The nanobody in this design covers a patch of a bacterial PIN domain-containing protein where helices meet a loop. Aromatic and aliphatic side chains make up much of this surface, with charged and polar groups scattered among them.

Target sequence: MGKKYLIDSNCIIDFCNGKLPAPARELFFAIEQPVISVITQIEVLGFEIAERKEEKLLNDFISIATILPLNLPVALKTIEIKKRARIKLPDAVIAATALHVNSILLTRNVSDFKHIAGLKLQNPWDL

Starting nanobody: QVQLVESGGGLVQAGGSLRLSCAASGSTLRIYNMGWYRQAPGKQRELVAVINILGMTFYADSVEGRSTISSDNAKNTVYLQLSSLKPEDTAVYYCNALIILSPNPTDRENYWGQGTQVTVSS

Predicted structure:
């Protein structure tokens, strides 16, 4: 298996809407198993989506992804992160999830995460 | 025992077209993505086109605008139509499929065909 990625919500939306540049799209096709936090599932599907075609594609993407729960180990790591960094709770859970499973966090918002120790980050727009 | 069976390669003149086919043999397969790579002499294997389980497609820059990938999911078959062929398209074309082996989506395996030669003469 190749490198493991945890994918944030904006990256999923941009992939499904065809907004990613070619190198980022190529990376997504190389990912053998998409992995997301349950927070990301909520963020992607919790929006009111006007387009039925867009809603179906986002639902289908989520249905093929491995969805990682906010379980006790992730919650404990989230607490550690929140104590050490000024970060919103959803982002702290996503970071903790990536650390817990030793995955690279795919996010365009690298600045929101770059001060979290041990967290591997990749902005798909910088590929 | 999954096998990928390629067909459609051969010799063609520049400016011509080819349709490559790849069928995944085996009973009741769930294919996560399927597509084509190619390897020219002295070069590394490179992606040509891929279609995923969602029906989304990706094309390498070198073939975008002159290629079409499509699938027949009932037959576990993917097709690559190449047009306006150039001598630099000469390569061995390999079918690749990422196949889901069980209801657990993490049980996935990559399969490769034996390759089919495409030769474009000037």
């Amino acid at each position: 298996m190749g490198k493991k990625y945890l994918i944030d919500s904006n990256c999923i939306i941009d992939f499904c809407n065809g907004k990613l540049p070619a190198p980022a799209r190529e990376l997504f096709f190389a990912i053998e198993q998409p992995v997301i936090s349950v927070i990301t599932q909520i963020e992607v599907l919790g929006f009111e989506i006007a387009e039925r075609k867009e809603e179906k594609l986002l639902n289908d993407f989520i249905s093929i992804a491995t969805i990682l729960p906010l379980n006790l180990p992730v919650a404990l790591k989230t607490i550690e992160i929140k104590k050490r960094a000024r970060i919103k709770l959803p982002d702290a859970v996503i970071a903790a999830t990536a650390l817990h499973v030793n995955s690279i966090l795919l996010t365009r918002n690298v600045s929101d995460f770059k001060h979290i120790a041990g967290l591997k980050l990749q902005n798909p727009w910088d590929l | 025992q999954v096998q990928l069976v390629e067909s459609g390669g051969g010799l063609v003149q520049a400016g011509g077209s080819l349709r490559l086919s790849c069928a995944a043999s085996g009973s009741t397969l769930r294919i996560y993505n399927m597509g084509w790579y190619r390897q020219a002499p002295g070069k590394q294997r490179e992606l040509v086109a891929v279609i995923n389980i969602l029906g989304m497609t990706f094309y390498a820059d070198s073939v975008e605008g002159r290629s079409t990938i499509s699938s027949d999911n009932a037959k576990n078959t993917v097709y690559l139509q190449l047009s306006s062929l150039k001598p630099e398209d000469t390569a061995v074309y390999y079918c690749n499929a990422l196949i889901i082996l069980s209801p657990n989506p993490t049980d996935r395996e990559n399969y490769w065909g034996q390759g089919t030669q495409v030769t474009v003469s000037s």

Residues are numbered sequentially along each chain, with no antibody numbering scheme. Every structure and every effect on binding described here comes from computation, not experiment. Each step mutates the baseline, meaning the best design so far, and is compared with it.

## Step 1: positions 32 and 108

With the binder mutated from Y to K at position 32 and R to Q at position 108, predicted recognition of the target is much poorer. In the baseline, Y32 of CDR1 rests against target P34 and I64, while R108 of CDR3 hydrogen-bonds to target Q33 and the backbone of E32. The variant cannot be placed reliably, and either mutation could be responsible.

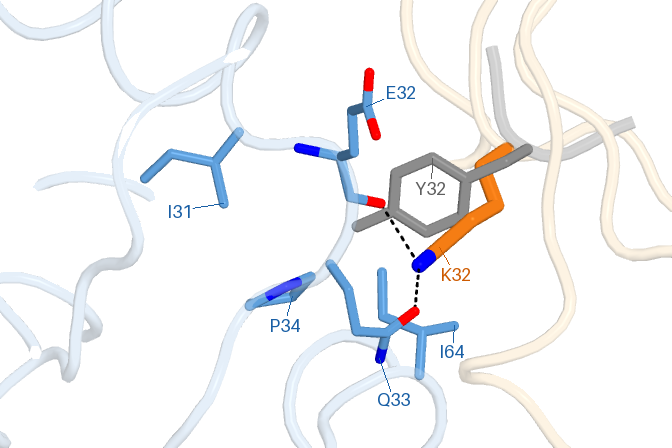
Y to K at position 32 near target E32, P34 and I64, with the old side chain gray, the new one orange and target residues blue. Here and below, any dashes link polar atoms that lie close in one sampled model; only those that persist from model to model count as bonds in the text.

## Step 2: position 110

Changing N to H at position 110 sharply lowers predicted affinity. This CDR3 asparagine hydrogen-bonds to target E32, and with histidine the binding pose becomes uncertain. The bulkier ring may be unable to offer a donor in the same place.

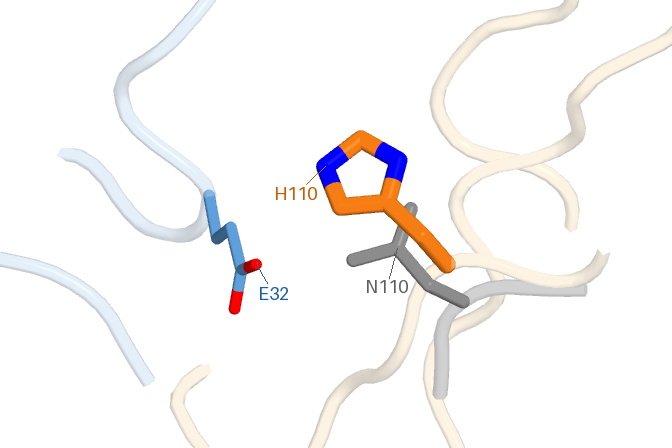
N to H at position 110, laid onto the earlier design's pose beside target E32.

## Step 3: position 32

Mutating Y to H at position 32 is expected to make binding much weaker. No dependable pose emerges. Histidine is still aromatic, but being smaller and more polar, it probably covers target P34 and I64 less well.

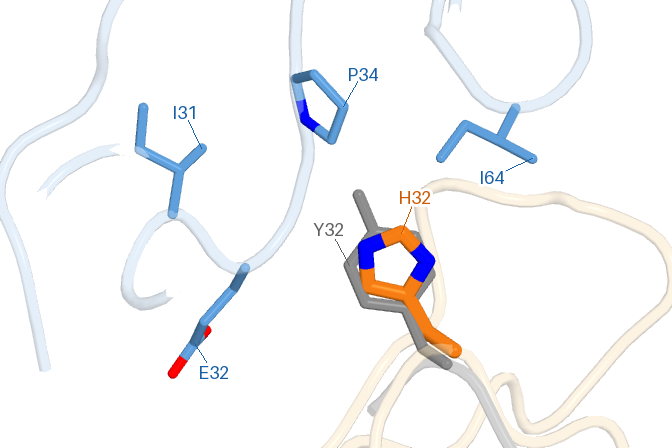
Y to H at position 32, with target I31, E32, P34 and I64.

## Step 4: positions 32 and 58

In the variant with Y to M at position 32 and F to L at position 58, modelled recognition is far poorer. F58 of CDR2 lies across target A22, R25, E26 and F29. Both mutations remove an aromatic ring, and with the pose unresolved, their effects cannot be separated.

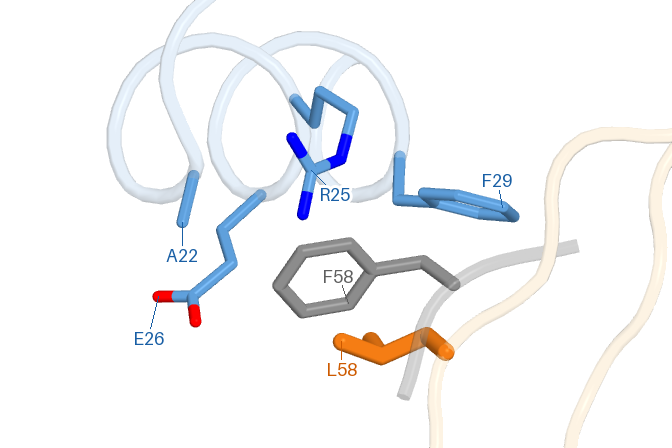
F to L at position 58, with target A22, R25, E26 and F29.

## Step 5: position 105

With P to N at position 105, predicted affinity improves, and this becomes the baseline. The CDR3 proline only grazes target Q33. Asparagine hydrogen-bonds to the backbone of target S63 and A65, nestles against I64 and A65, and bonds to T66 through its own backbone. Proline lacks both a polar side chain and a backbone NH, which plausibly explains the gain.

Nearby, binder I100 now touches target I64, T106 bonds through its backbone to Q33, and R108 reaches the I64 backbone. In exchange, binder N33 loses its bond to the target's F29 backbone, and L54 loses contact with L57 and I64.

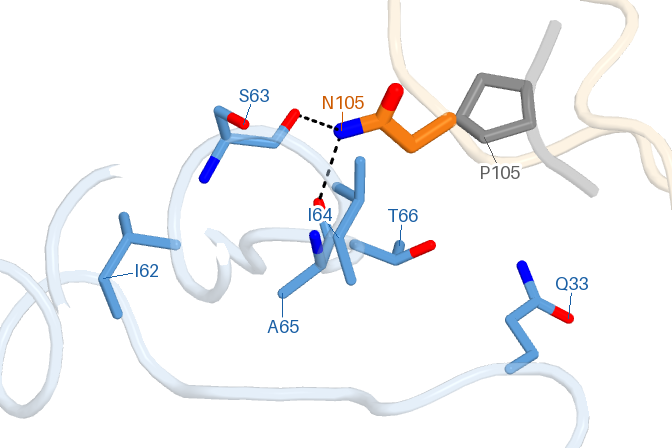
P to N at position 105, with target Q33, S63, I64, A65 and T66.

## Step 6: positions 50 and 105

Adding V to Y at position 50 and N to W at position 105 is predicted to weaken binding greatly, and leaves the pose in doubt. Tyrosine may crowd target F29, which the small V50 of CDR2 touches. Tryptophan is unlikely to reproduce asparagine's bonds to target S63 and A65. Either could be the cause.

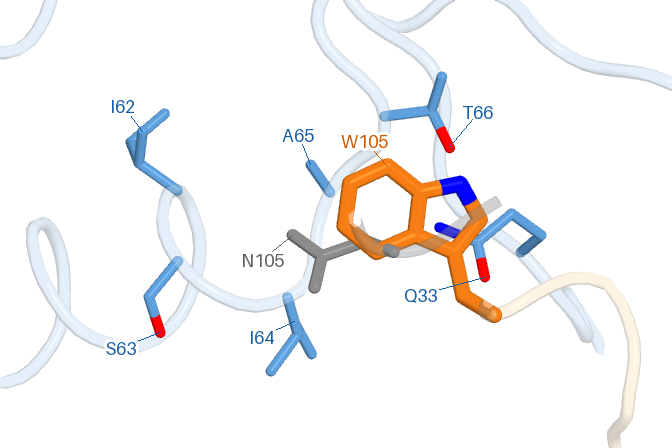
N to W at position 105, with target S63, I64, A65 and T66.

## Step 7: position 54

In the variant with L to N at position 54, computed recognition is much poorer, with no trustworthy pose. L54 of CDR2 leans on target D60 and F61. Asparagine is similar in size, so the likely problem is a polar amide where F61 favors hydrocarbon.

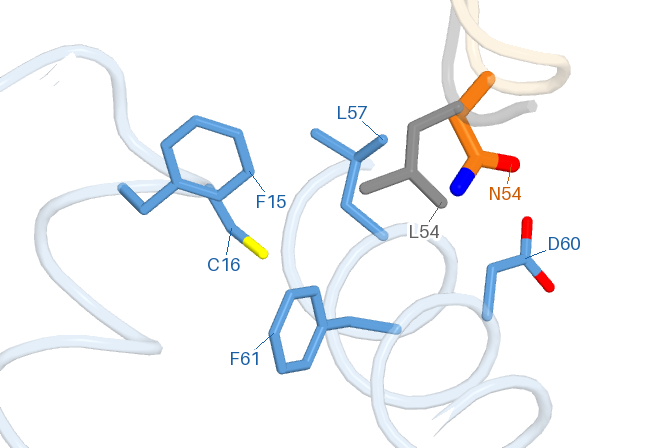
L to N at position 54, laid onto the earlier design's pose near target L57, D60 and F61.

## Step 8: position 98

For L to Q at position 98, predicted affinity falls far below the baseline. L98 of CDR3 sits against target E32. Glutamine could in principle hydrogen-bond to that glutamate, yet no clear pose forms, suggesting that leucine's shape or nonpolar surface matters more.

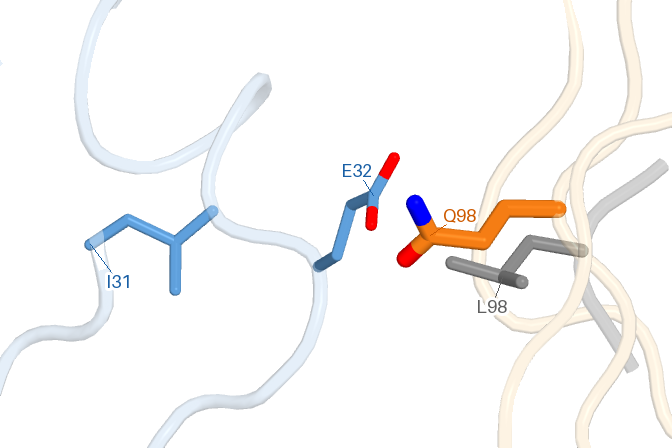
L to Q at position 98, with target I31 and E32.

## Step 9: position 50

Mutating V to E at position 50 is expected to make binding far weaker. The complex is no longer well defined. Valine gives target F29 a nonpolar neighbor, whereas glutamate would probably bury a charge against the ring.

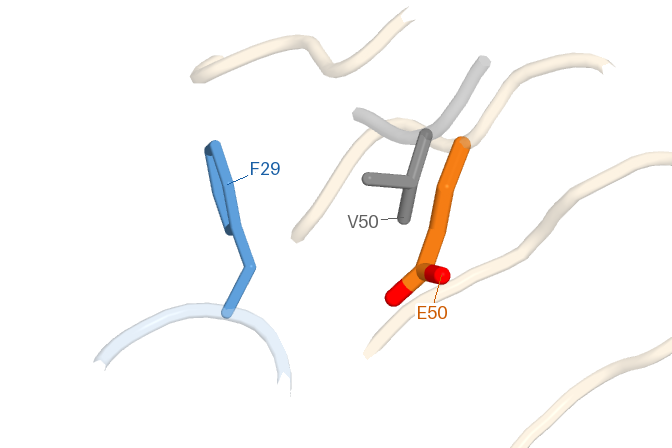
V to E at position 50, with target F29.

## Step 10: positions 53 and 105

With I to V at position 53 and N to L at position 105, modelled recognition is much poorer and the pose is unreliable. Valine shortens the CDR2 side chain touching target I64, while leucine cannot make asparagine's side-chain hydrogen bonds. The pair does not show which loss matters more.

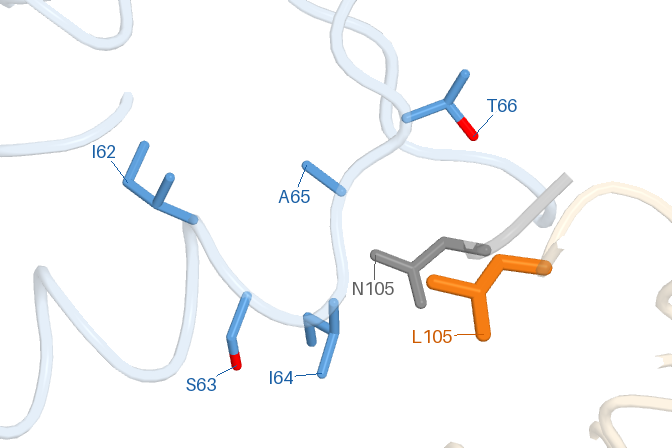
N to L at position 105, with target S63, I64, A65 and T66.

## Step 11: position 56

Changing M to I at position 56 cuts predicted affinity steeply. The CDR2 methionine touches target F15, and isoleucine touches both F15 and F29, so the contacts do not explain the drop. A side chain branched close to the backbone may fit this spot poorly.

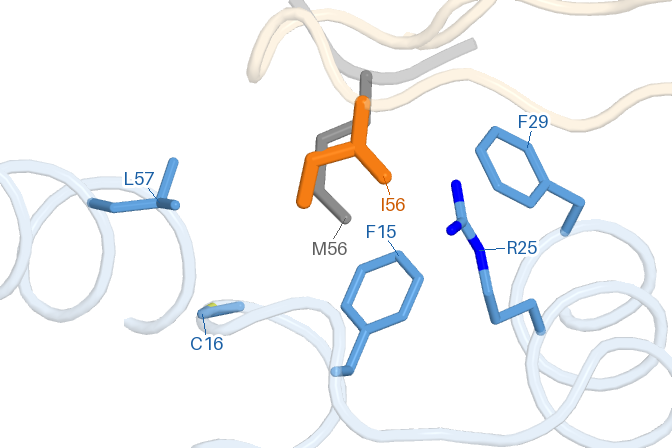
M to I at position 56, with target F15 and F29.

## Step 12: position 98

Introducing L to R at position 98 is predicted to make binding much weaker. Despite the opportunity for a salt bridge with target E32, the binder finds no convincing placement. As with glutamine, a longer polar side chain seems a poor substitute for leucine.

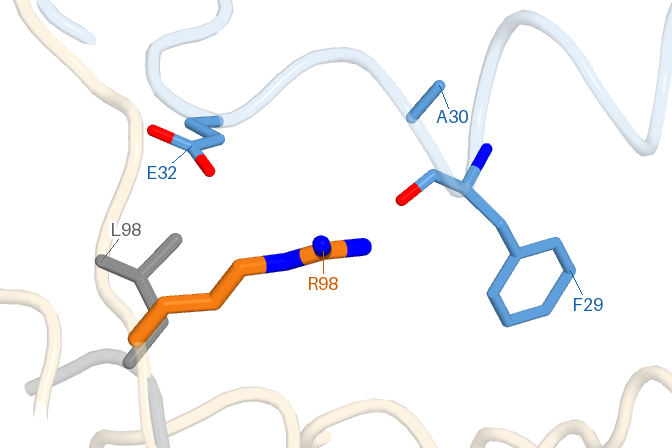
L to R at position 98, laid onto the earlier design's pose near target F29, A30 and E32.

## Step 13: positions 56 and 58

In the variant with M to Q at position 56 and F to L at position 58, predicted recognition is better, and both mutations join the baseline. Glutamine, unbranched near the backbone like methionine, keeps the contact with target F15 and adds a hydrogen bond to its backbone. L58 touches target E26 and F29, as F58 does just before the change.

Elsewhere, binder R30 gains a bond to the target's S63 backbone, and L54 reaches F15 and C16. Neither mutation can be credited alone, though leucine's acceptance here casts suspicion on M32 in step 4.

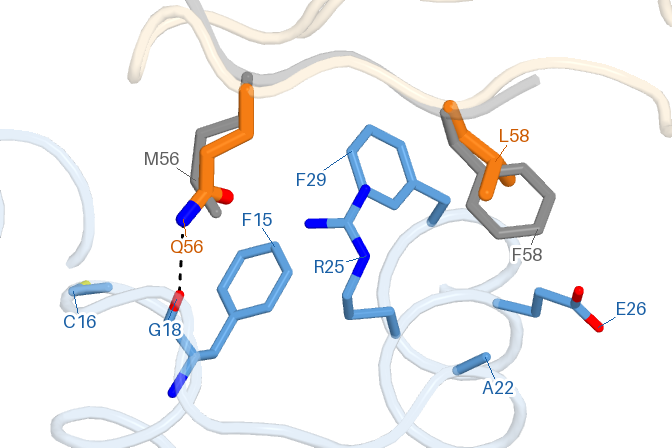
M to Q at position 56 and F to L at position 58, with target F15, C16, E26 and F29.

## Step 14: positions 32 and 105

With Y to H at position 32 and N to T at position 105, predicted affinity declines. Histidine still touches target P34 and I64, but loses the contact with E32 and the bond to the I31 backbone that tyrosine makes in this baseline. Threonine bonds to target A65 and T66 but gives up the S63 bond and the packing against I64 and A65. Binder T106 also loses its bond to Q33. Step 3 makes histidine a suspect, although both mutations may contribute.

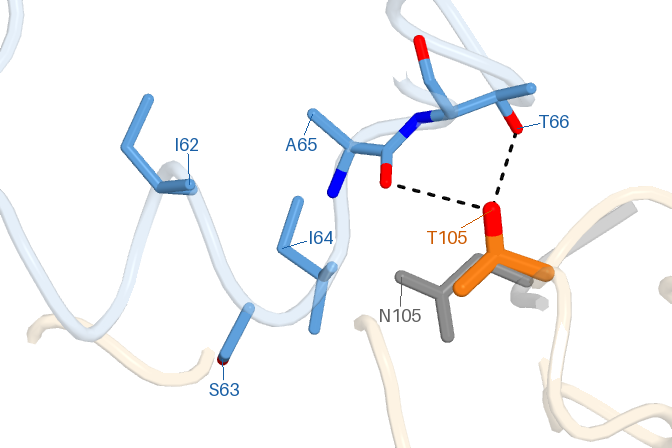
N to T at position 105, with target S63, I64, A65 and T66.

## Step 15: position 53

Adding I to Y at position 53 is expected to leave binding about the same, so the baseline stands. Tyrosine keeps isoleucine's contact with target I64 and extends to D60 and F61. There appears to be room for a ring, but the wider contact brings no clear benefit.

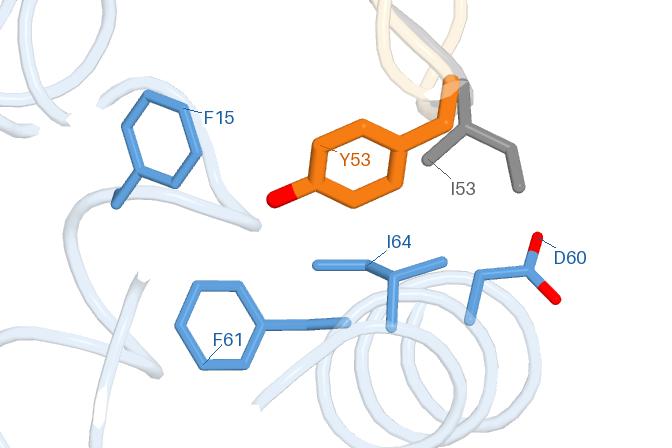
I to Y at position 53, with target D60, F61 and I64.

## What the target wants

The best design comes from step 13, carrying P to N at position 105, M to Q at position 56 and F to L at position 58. Its interface is modelled with confidence, and its predicted binding is far better than at the start.

Final nanobody: QVQLVESGGGLVQAGGSLRLSCAASGSTLRIYNMGWYRQAPGKQRELVAVINILGQTLYADSVEGRSTISSDNAKNTVYLQLSSLKPEDTAVYYCNALIILSPNNTDRENYWGQGTQVTVSS

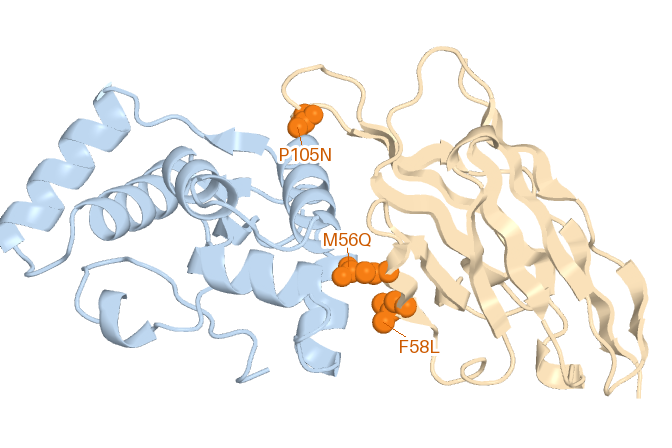
The final complex, with the target pale blue, the binder pale orange and side chains that differ from the start as orange spheres.

The predictions favor nonpolar cover for the target's hydrophobic residues: binder V50 and L58 against F29, L54 against F15 and F61, and Y32 against P34 and I64. Position 53 accepts isoleucine or tyrosine.

They also favor well-placed amides. Binder N105 bonds to the target backbone at S63 and A65, and Q56 does so at F15. Around target E32, the favored arrangement is L98 for packing, with N110 and R108 for hydrogen bonds.

The models argue against charge at position 50, polar replacements for the leucines at 54 and 98, histidine at 32 or 110, and isoleucine at 56. Every variant that replaces N105 also fares worse, though each carries a second mutation. On this surface, extra contact alone does not ensure better predicted binding.